The target is a type II bacterial toxin-antitoxin system ParE-like toxin domain-containing protein.

Target sequence: MYEIFLTNTANKSQKKLDKPLRLKIKDSLTQIANDPEGLGEKLTSPLTNIYSHHIKYTGKEFRIAYSIDTDNLIVIVHLIAAHENFYKKLKLLIDR

Starting nanobody, numbered sequentially: EVQLVESGGGVVQPGRSLRLSCAASGFTISNNIVHWVRQAPGKGLEWIGNIRRSGRTAYNPSLKSLVTISRDDSTNTLYLQMNSLRAEDTAIYYCAKADINIFVPGSVDGLDYWGKGTLVTVSS

Folding the sequences together gives this model.
Amino acid sequence: MYEIFLTNTANKSQKKLDKPLRLKIKDSLTQIANDPEGLGEKLTSPLTNIYSHHIKYTGKEFRIAYSIDTDNLIVIVHLIAAHENFYKKLKLLIDR
Amino acid sequence: EVQLVESGGGVVQPGRSLRLSCAASGFTISNNIVHWVRQAPGKGLEWIGNIRRSGRTAYNPSLKSLVTISRDDSTNTLYLQMNSLRAEDTAIYYCAKADINIFVPGSVDGLDYWGKGTLVTVSS
């Protein structure tokens, strides 16, 4: 089972969300920790080695972007956001 | 039921050392990320550091030279060793954990279970 590291950006993003959605996110992070390569969809270039997991909530879609450090059994969560502009926001975070 | 109980606080003179304990029950301390946090009078919560499942530790940079976190898996106990104590180290000291093994570096956000704390007073 992997340990989950939230970046400050990811943490701030999830704190804005209502409590039921935060609970669904926590459940998704638990599932990601158990099988990060199997659960998420691996993104294509230029977002190399980034995975995306999606959550449906009240008819809306939210996404969790993460990378995997298999040597240290760590999942680094970079972004948690609604799917609108998700890839644009993610590209800005990773390219920096 | 997850419980965390801090002990070892008290009045101590400046320059002395003190070791705090956190007895854990309802979970295995070696399978979790467990944190030390403090709150000085009239101030907010300050993250001290943690110990991860691997045994690796991380510390608040401002406190790194003064503190050491360890654990004893056989007694399911977390420790905080504090050295060269100063008046500004007077605080209530807590141990804490999240529901799952989540870590936000340098932050107390997302910690779900807290002990009642143990008071350390550094006074001449």

All structures and binding effects here are model predictions, so experiments might show something different.

Q: After R56N+D109S+D112Y, how well does the nanobody bind?

A: Far less well, by prediction, so the starting design remains the baseline. There, binder R56 hydrogen-bonds to target N72, binder D109 engages target N11 and K15, and binder D112 pairs with target K26. The variant cannot be placed reliably, plausibly because both aspartates, which form salt bridges with those lysines, give way to uncharged residues.

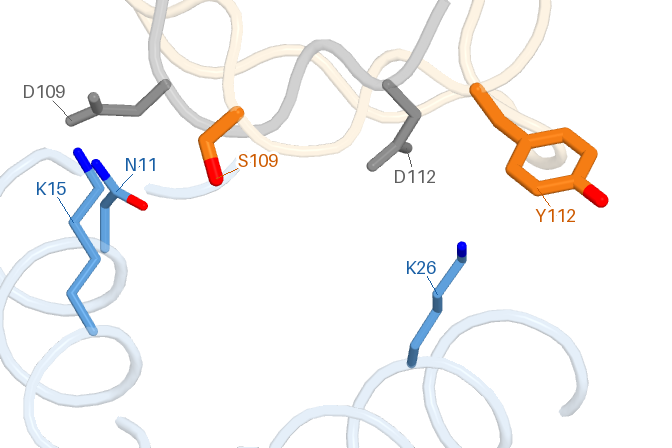
D109S+D112Y, with old side chains in gray, new ones in orange and target N11, K15 and K26 in blue. In every panel, a dashed line is a polar contact in that particular model; only those that persist from model to model count as bonds in the text.

Q: Is F103L harmful or helpful?

A: Harmful, the prediction says. F103, in the binder's CDR3 loop, makes backbone hydrogen bonds with target I4 and L6 and rests against target F5. Leucine could keep those bonds, yet its binding position is uncertain, suggesting that the aromatic ring helps seat the loop along this target strand.

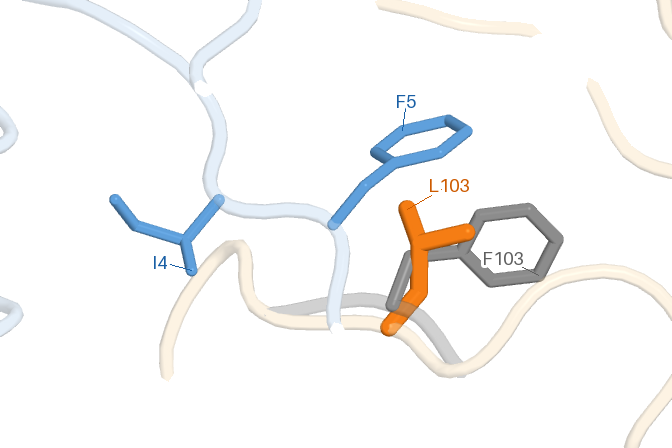
F103L beside target I4 and F5.

Q: Verdict on S54T+R56A+G110F?

A: Predicted to be beneficial, and this becomes the baseline. Binder G110 has no lasting contact, whereas F110 lies against target L6, Q14, K26 and L29. Binder position 54 has no stable contact either way, A56 gives up the bond to target N72, and binder R52 leaves target F5. Covering hydrophobic surface with the new ring is a likely benefit, though this trial does not isolate it.

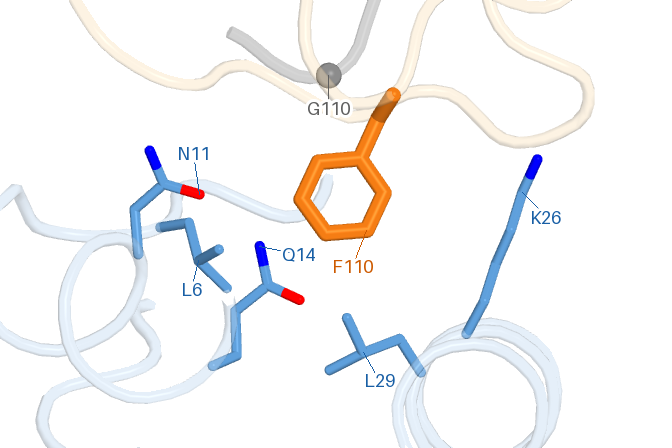
G110F among target L6, N11, Q14, K26 and L29.

Q: Is the I33R+R53Y+D109P variant a stronger binder than the baseline?

A: No, it is expected to be far weaker. In the baseline, binder I33 and R53 touch target E3, with R53 forming a salt bridge, and binder D109 pairs with target K15. No dependable complex emerges for the variant. Losing both charge pairs could explain that, and proline may also distort CDR3.

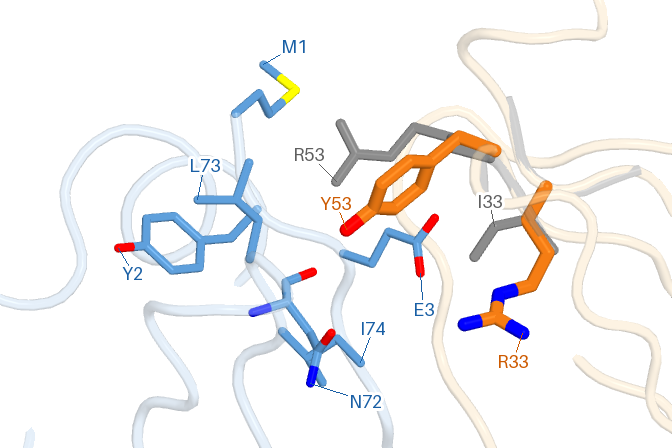
R53Y+I33R overlaid on the baseline's pose, near target M1, Y2, E3 and N72.

Q: Claim: the I33V variant and the baseline bind about equally. True or false?

A: False; the variant is predicted to bind worse. Either side chain at this CDR1 position touches target E3. Valine is one carbon smaller and may fit less snugly, but the contacts themselves do not explain the difference.

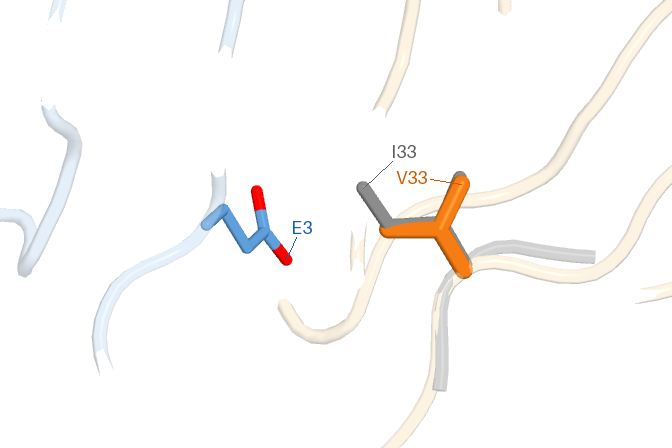
I33V next to target E3.

Q: After I33V+N101G+F110G, how well does the nanobody bind?

A: Much less well than before, as modelled. Baseline N101 touches target E3 and pairs its backbone with target I4, while binder F110 covers the patch around target L6 and L29. The variant has no trustworthy placement. Since I33V alone costs less, the glycines probably add to the damage by removing packing and loosening CDR3.

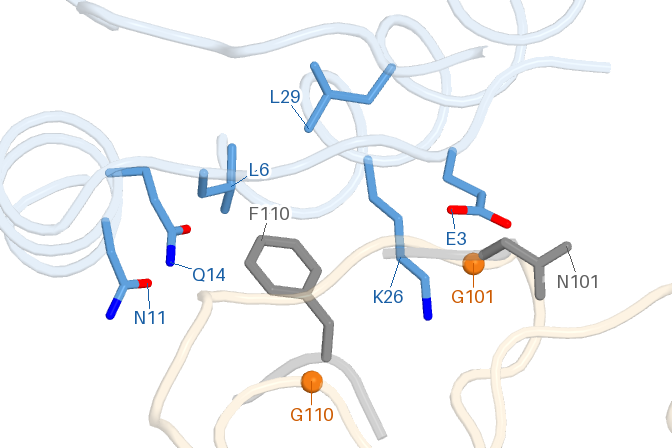
F110G+N101G with target E3, L6, Q14, K26 and L29.

Q: Is I102F harmful or helpful?

A: Very harmful, according to the prediction. Binder I102 sits against target I4, between the CDR3 residues that hydrogen-bond to the target strand. With phenylalanine, the binding geometry is unresolved; the larger, rigid ring may crowd that backbone pairing.

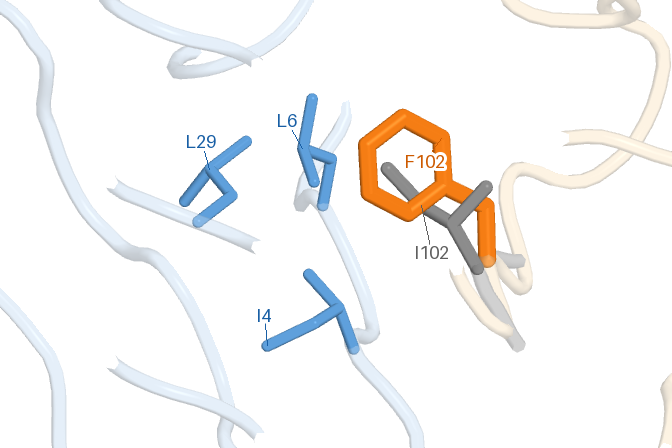
I102F near target I4, L6 and L29.

Q: Verdict on R53F?

A: Detrimental to predicted binding. In CDR2, F53 still touches target E3 but cannot form arginine's salt bridge. Binder R52 takes over that pairing, while binder N101 loses contact with target E3 and binder F110 with target L29. The substitute bridge apparently does not make up for these losses.

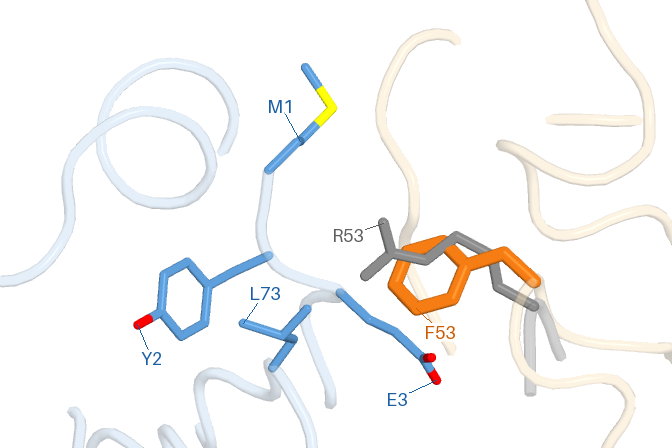
R53F alongside target M1, Y2, E3 and L73.

Q: Is the I102F+P105F+F110G variant a stronger binder than the baseline?

A: No, its computed binding is much weaker. These mutations alter CDR3 residues that touch target I4, F5 and the patch around L6, respectively, and no reliable arrangement results. I102F is already very costly alone, so the share of the other two is unknown.

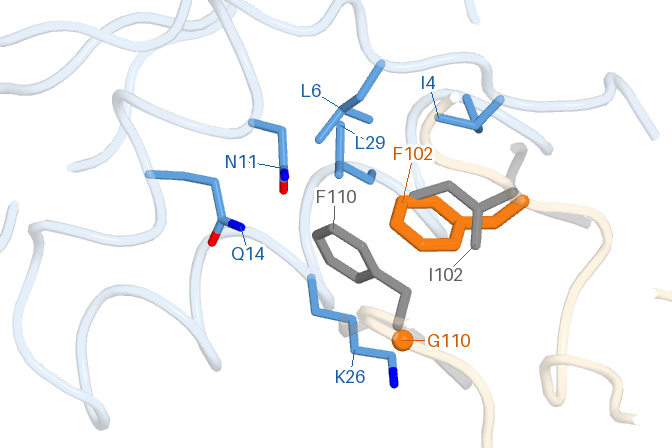
F110G+I102F with target I4, L6, Q14, K26 and L29.

Q: Claim: the I33V+A58N+A98S variant and the baseline bind about equally. True or false?

A: False; the variant is predicted to bind better, and all three mutations enter the baseline. Binder V33 still touches target E3, and binder positions 58 and 98 have no persistent target contact before or after. Binder R52 gains a salt bridge with target E3 and a hydrogen bond to the target N72 backbone, while binder I100 and F110 leave target L29. As I33V alone is unfavorable, A58N, A98S or both may help indirectly by shifting the loops.

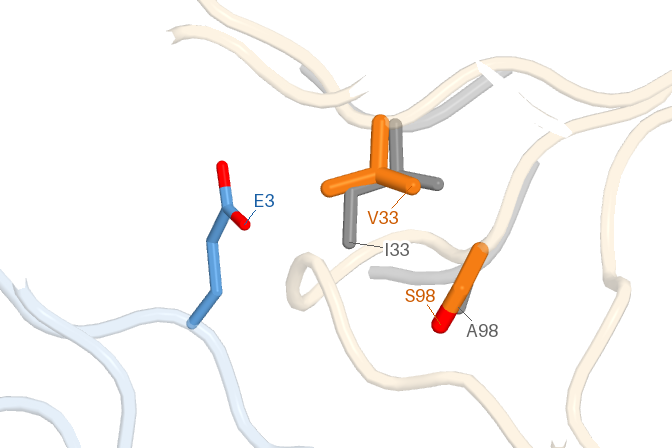
I33V+A98S with target E3.

Q: After R52S+I102V+D112G, how well does the nanobody bind?

A: Far less well, the prediction suggests. In the baseline, binder R52 reaches target E3, N72 and I74, binder I102 touches target I4 and L6, and binder D112 pairs with target K26. The variant's position is unclear. Every replacement is smaller and two remove salt-bridging charges, so several losses may add up.

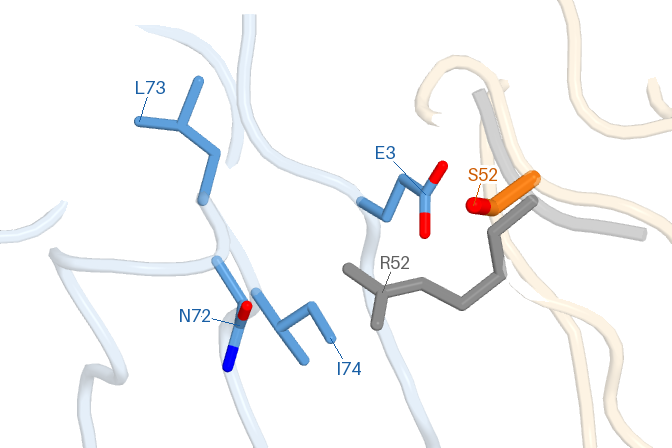
R52S beside target E3, N72, L73 and I74.

Q: Is I102W+S107Q+F110K harmful or helpful?

A: Strongly harmful, as computed. Binder W102 keeps target I4 and L6 and extends to K26 and L29. However, binder K110 only grazes the surface that F110 covers, and binder Q107 brushes target N8 in place of N11. Binder D112 loses its salt bridge with target K26, binder D109 its packing on target K15, and binder F103 its contact with target I74. Tryptophan's wider reach seems unable to offset, and may contribute to, the disruption around it.

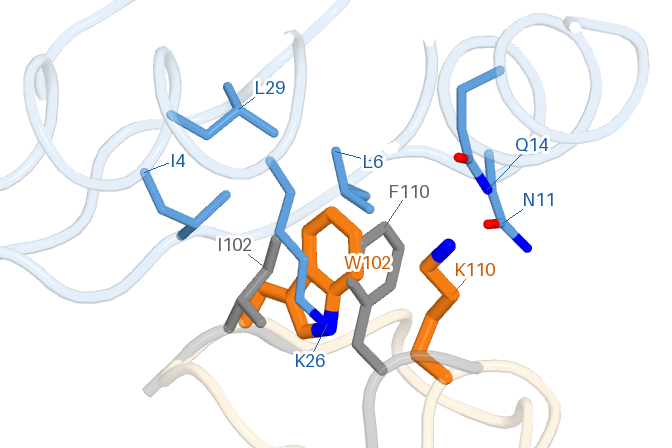
I102W+F110K among target I4, L6, Q14, K26 and L29.

Q: Verdict on V33I?

A: Beneficial in the prediction, so isoleucine returns to the baseline. It touches target E3 as valine does, but binder R52 adds a hydrogen bond to the target L73 backbone, and binder R53 gains contact with target M1 and a bond to the target Y2 backbone. The extra carbon may help position these arginines, in keeping with the earlier result for I33V alone.

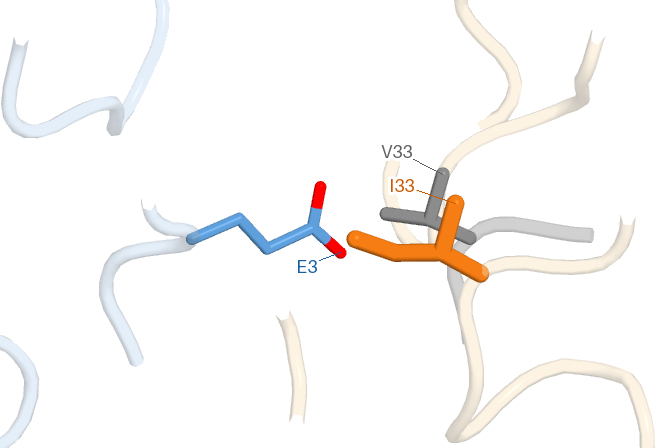
V33I next to target E3.

Q: Is the R52K+S107V+D109S variant a stronger binder than the baseline?

A: No, it is predicted to be far weaker. Binder R52 bonds with target E3, N72 and L73, binder D109 holds target N11 and K15, and binder S107 only skims N11. The variant yields no convincing complex. Lysine keeps the charge but may not reproduce arginine's spread of hydrogen bonds, and serine cannot replace aspartate's salt bridge; either could matter.

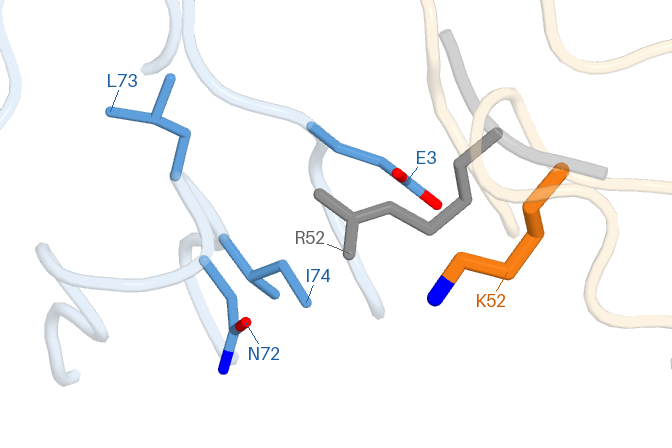
R52K near target E3, N72, L73 and I74.

Q: Claim: the D99E+S107G+F110G variant and the baseline bind about equally. True or false?

A: False; its modelled binding is much worse. Binder D99 forms a salt bridge with target K26, which the longer E99 hardly contacts. Binder G107 loses a faint touch on target N11, and binder G110 gives up target L6, Q14 and K26. New contacts from binder P105 to target T7 and N8 apparently cannot compensate.

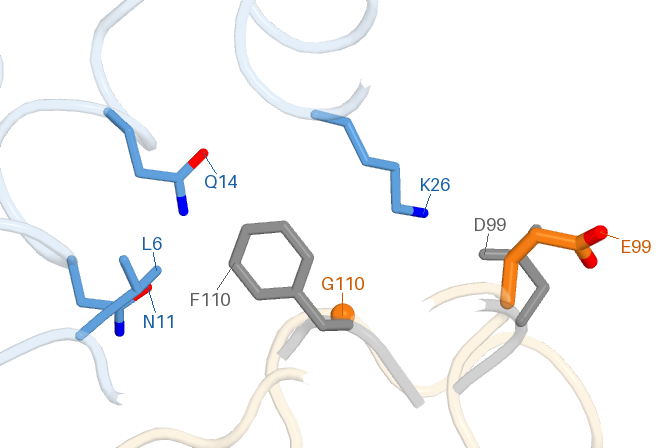
F110G+D99E with target L6, N11, Q14 and K26.

Q: After I100T+F103P+S107R, how well does the nanobody bind?

A: It is expected to bind far less well. Baseline I100 leans on target K26, binder S107 is peripheral, and binder F103 pairs with the target strand. Proline lacks both the aromatic ring and the backbone NH, which may explain why the variant has no clear placement, although the other mutations could contribute.

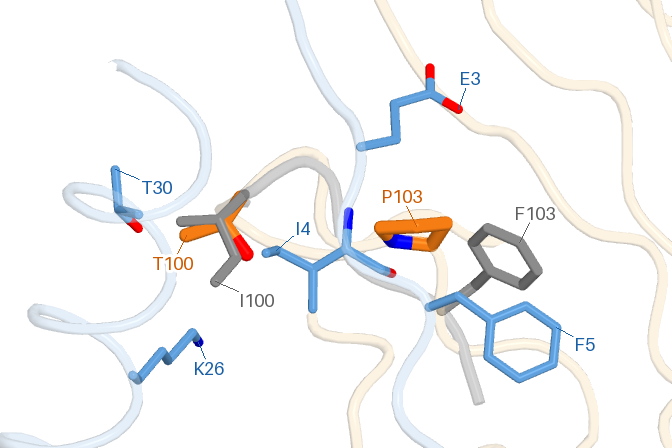
F103P+I100T overlaid on the baseline's pose, near target I4, F5, K26 and T30.

The best design in the series comes from the V33I trial. It carries S54T+R56A+A58N+A98S+G110F and is predicted to bind far better than the start, with a confidently modelled interface.

Its sequence: EVQLVESGGGVVQPGRSLRLSCAASGFTISNNIVHWVRQAPGKGLEWIGNIRRTGATNYNPSLKSLVTISRDDSTNTLYLQMNSLRAEDTAIYYCAKSDINIFVPGSVDFLDYWGKGTLVTVSS

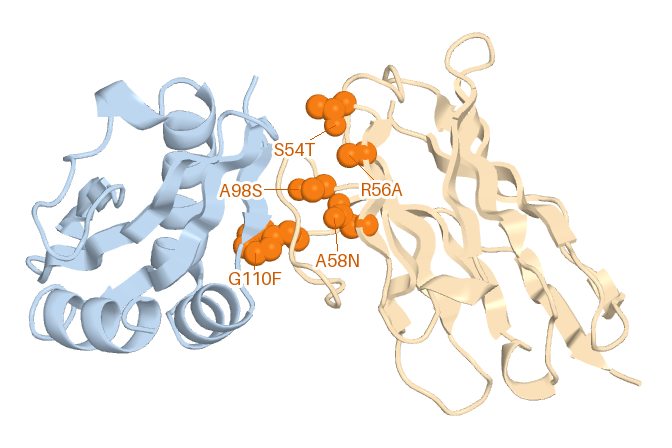
The whole final complex, with the target in pale blue, the binder in pale orange and side chains that differ from the start as orange spheres.

For this target, the predictions favor a CDR3 whose backbone at N101 and F103 pairs with target I4 and L6. Phenylalanine is preferred to leucine at binder position 103, and isoleucine to phenylalanine at 102. Binder I100, V104 and P105 add nonpolar packing, as does F110, whose support comes only from combined mutations.

Around that core, they favor complementary charges: binder aspartates at 99 and 112 for target K26 and at 109 for target K15, and binder arginines at 52 and 53 for target E3 and nearby backbone, with isoleucine at 33. They argue against removing those charges, putting large rings at 102, or replacing CDR3 contact residues with glycine or proline. Even swaps that keep the charge, such as R52K and D99E, appear only in variants with much weaker predicted binding.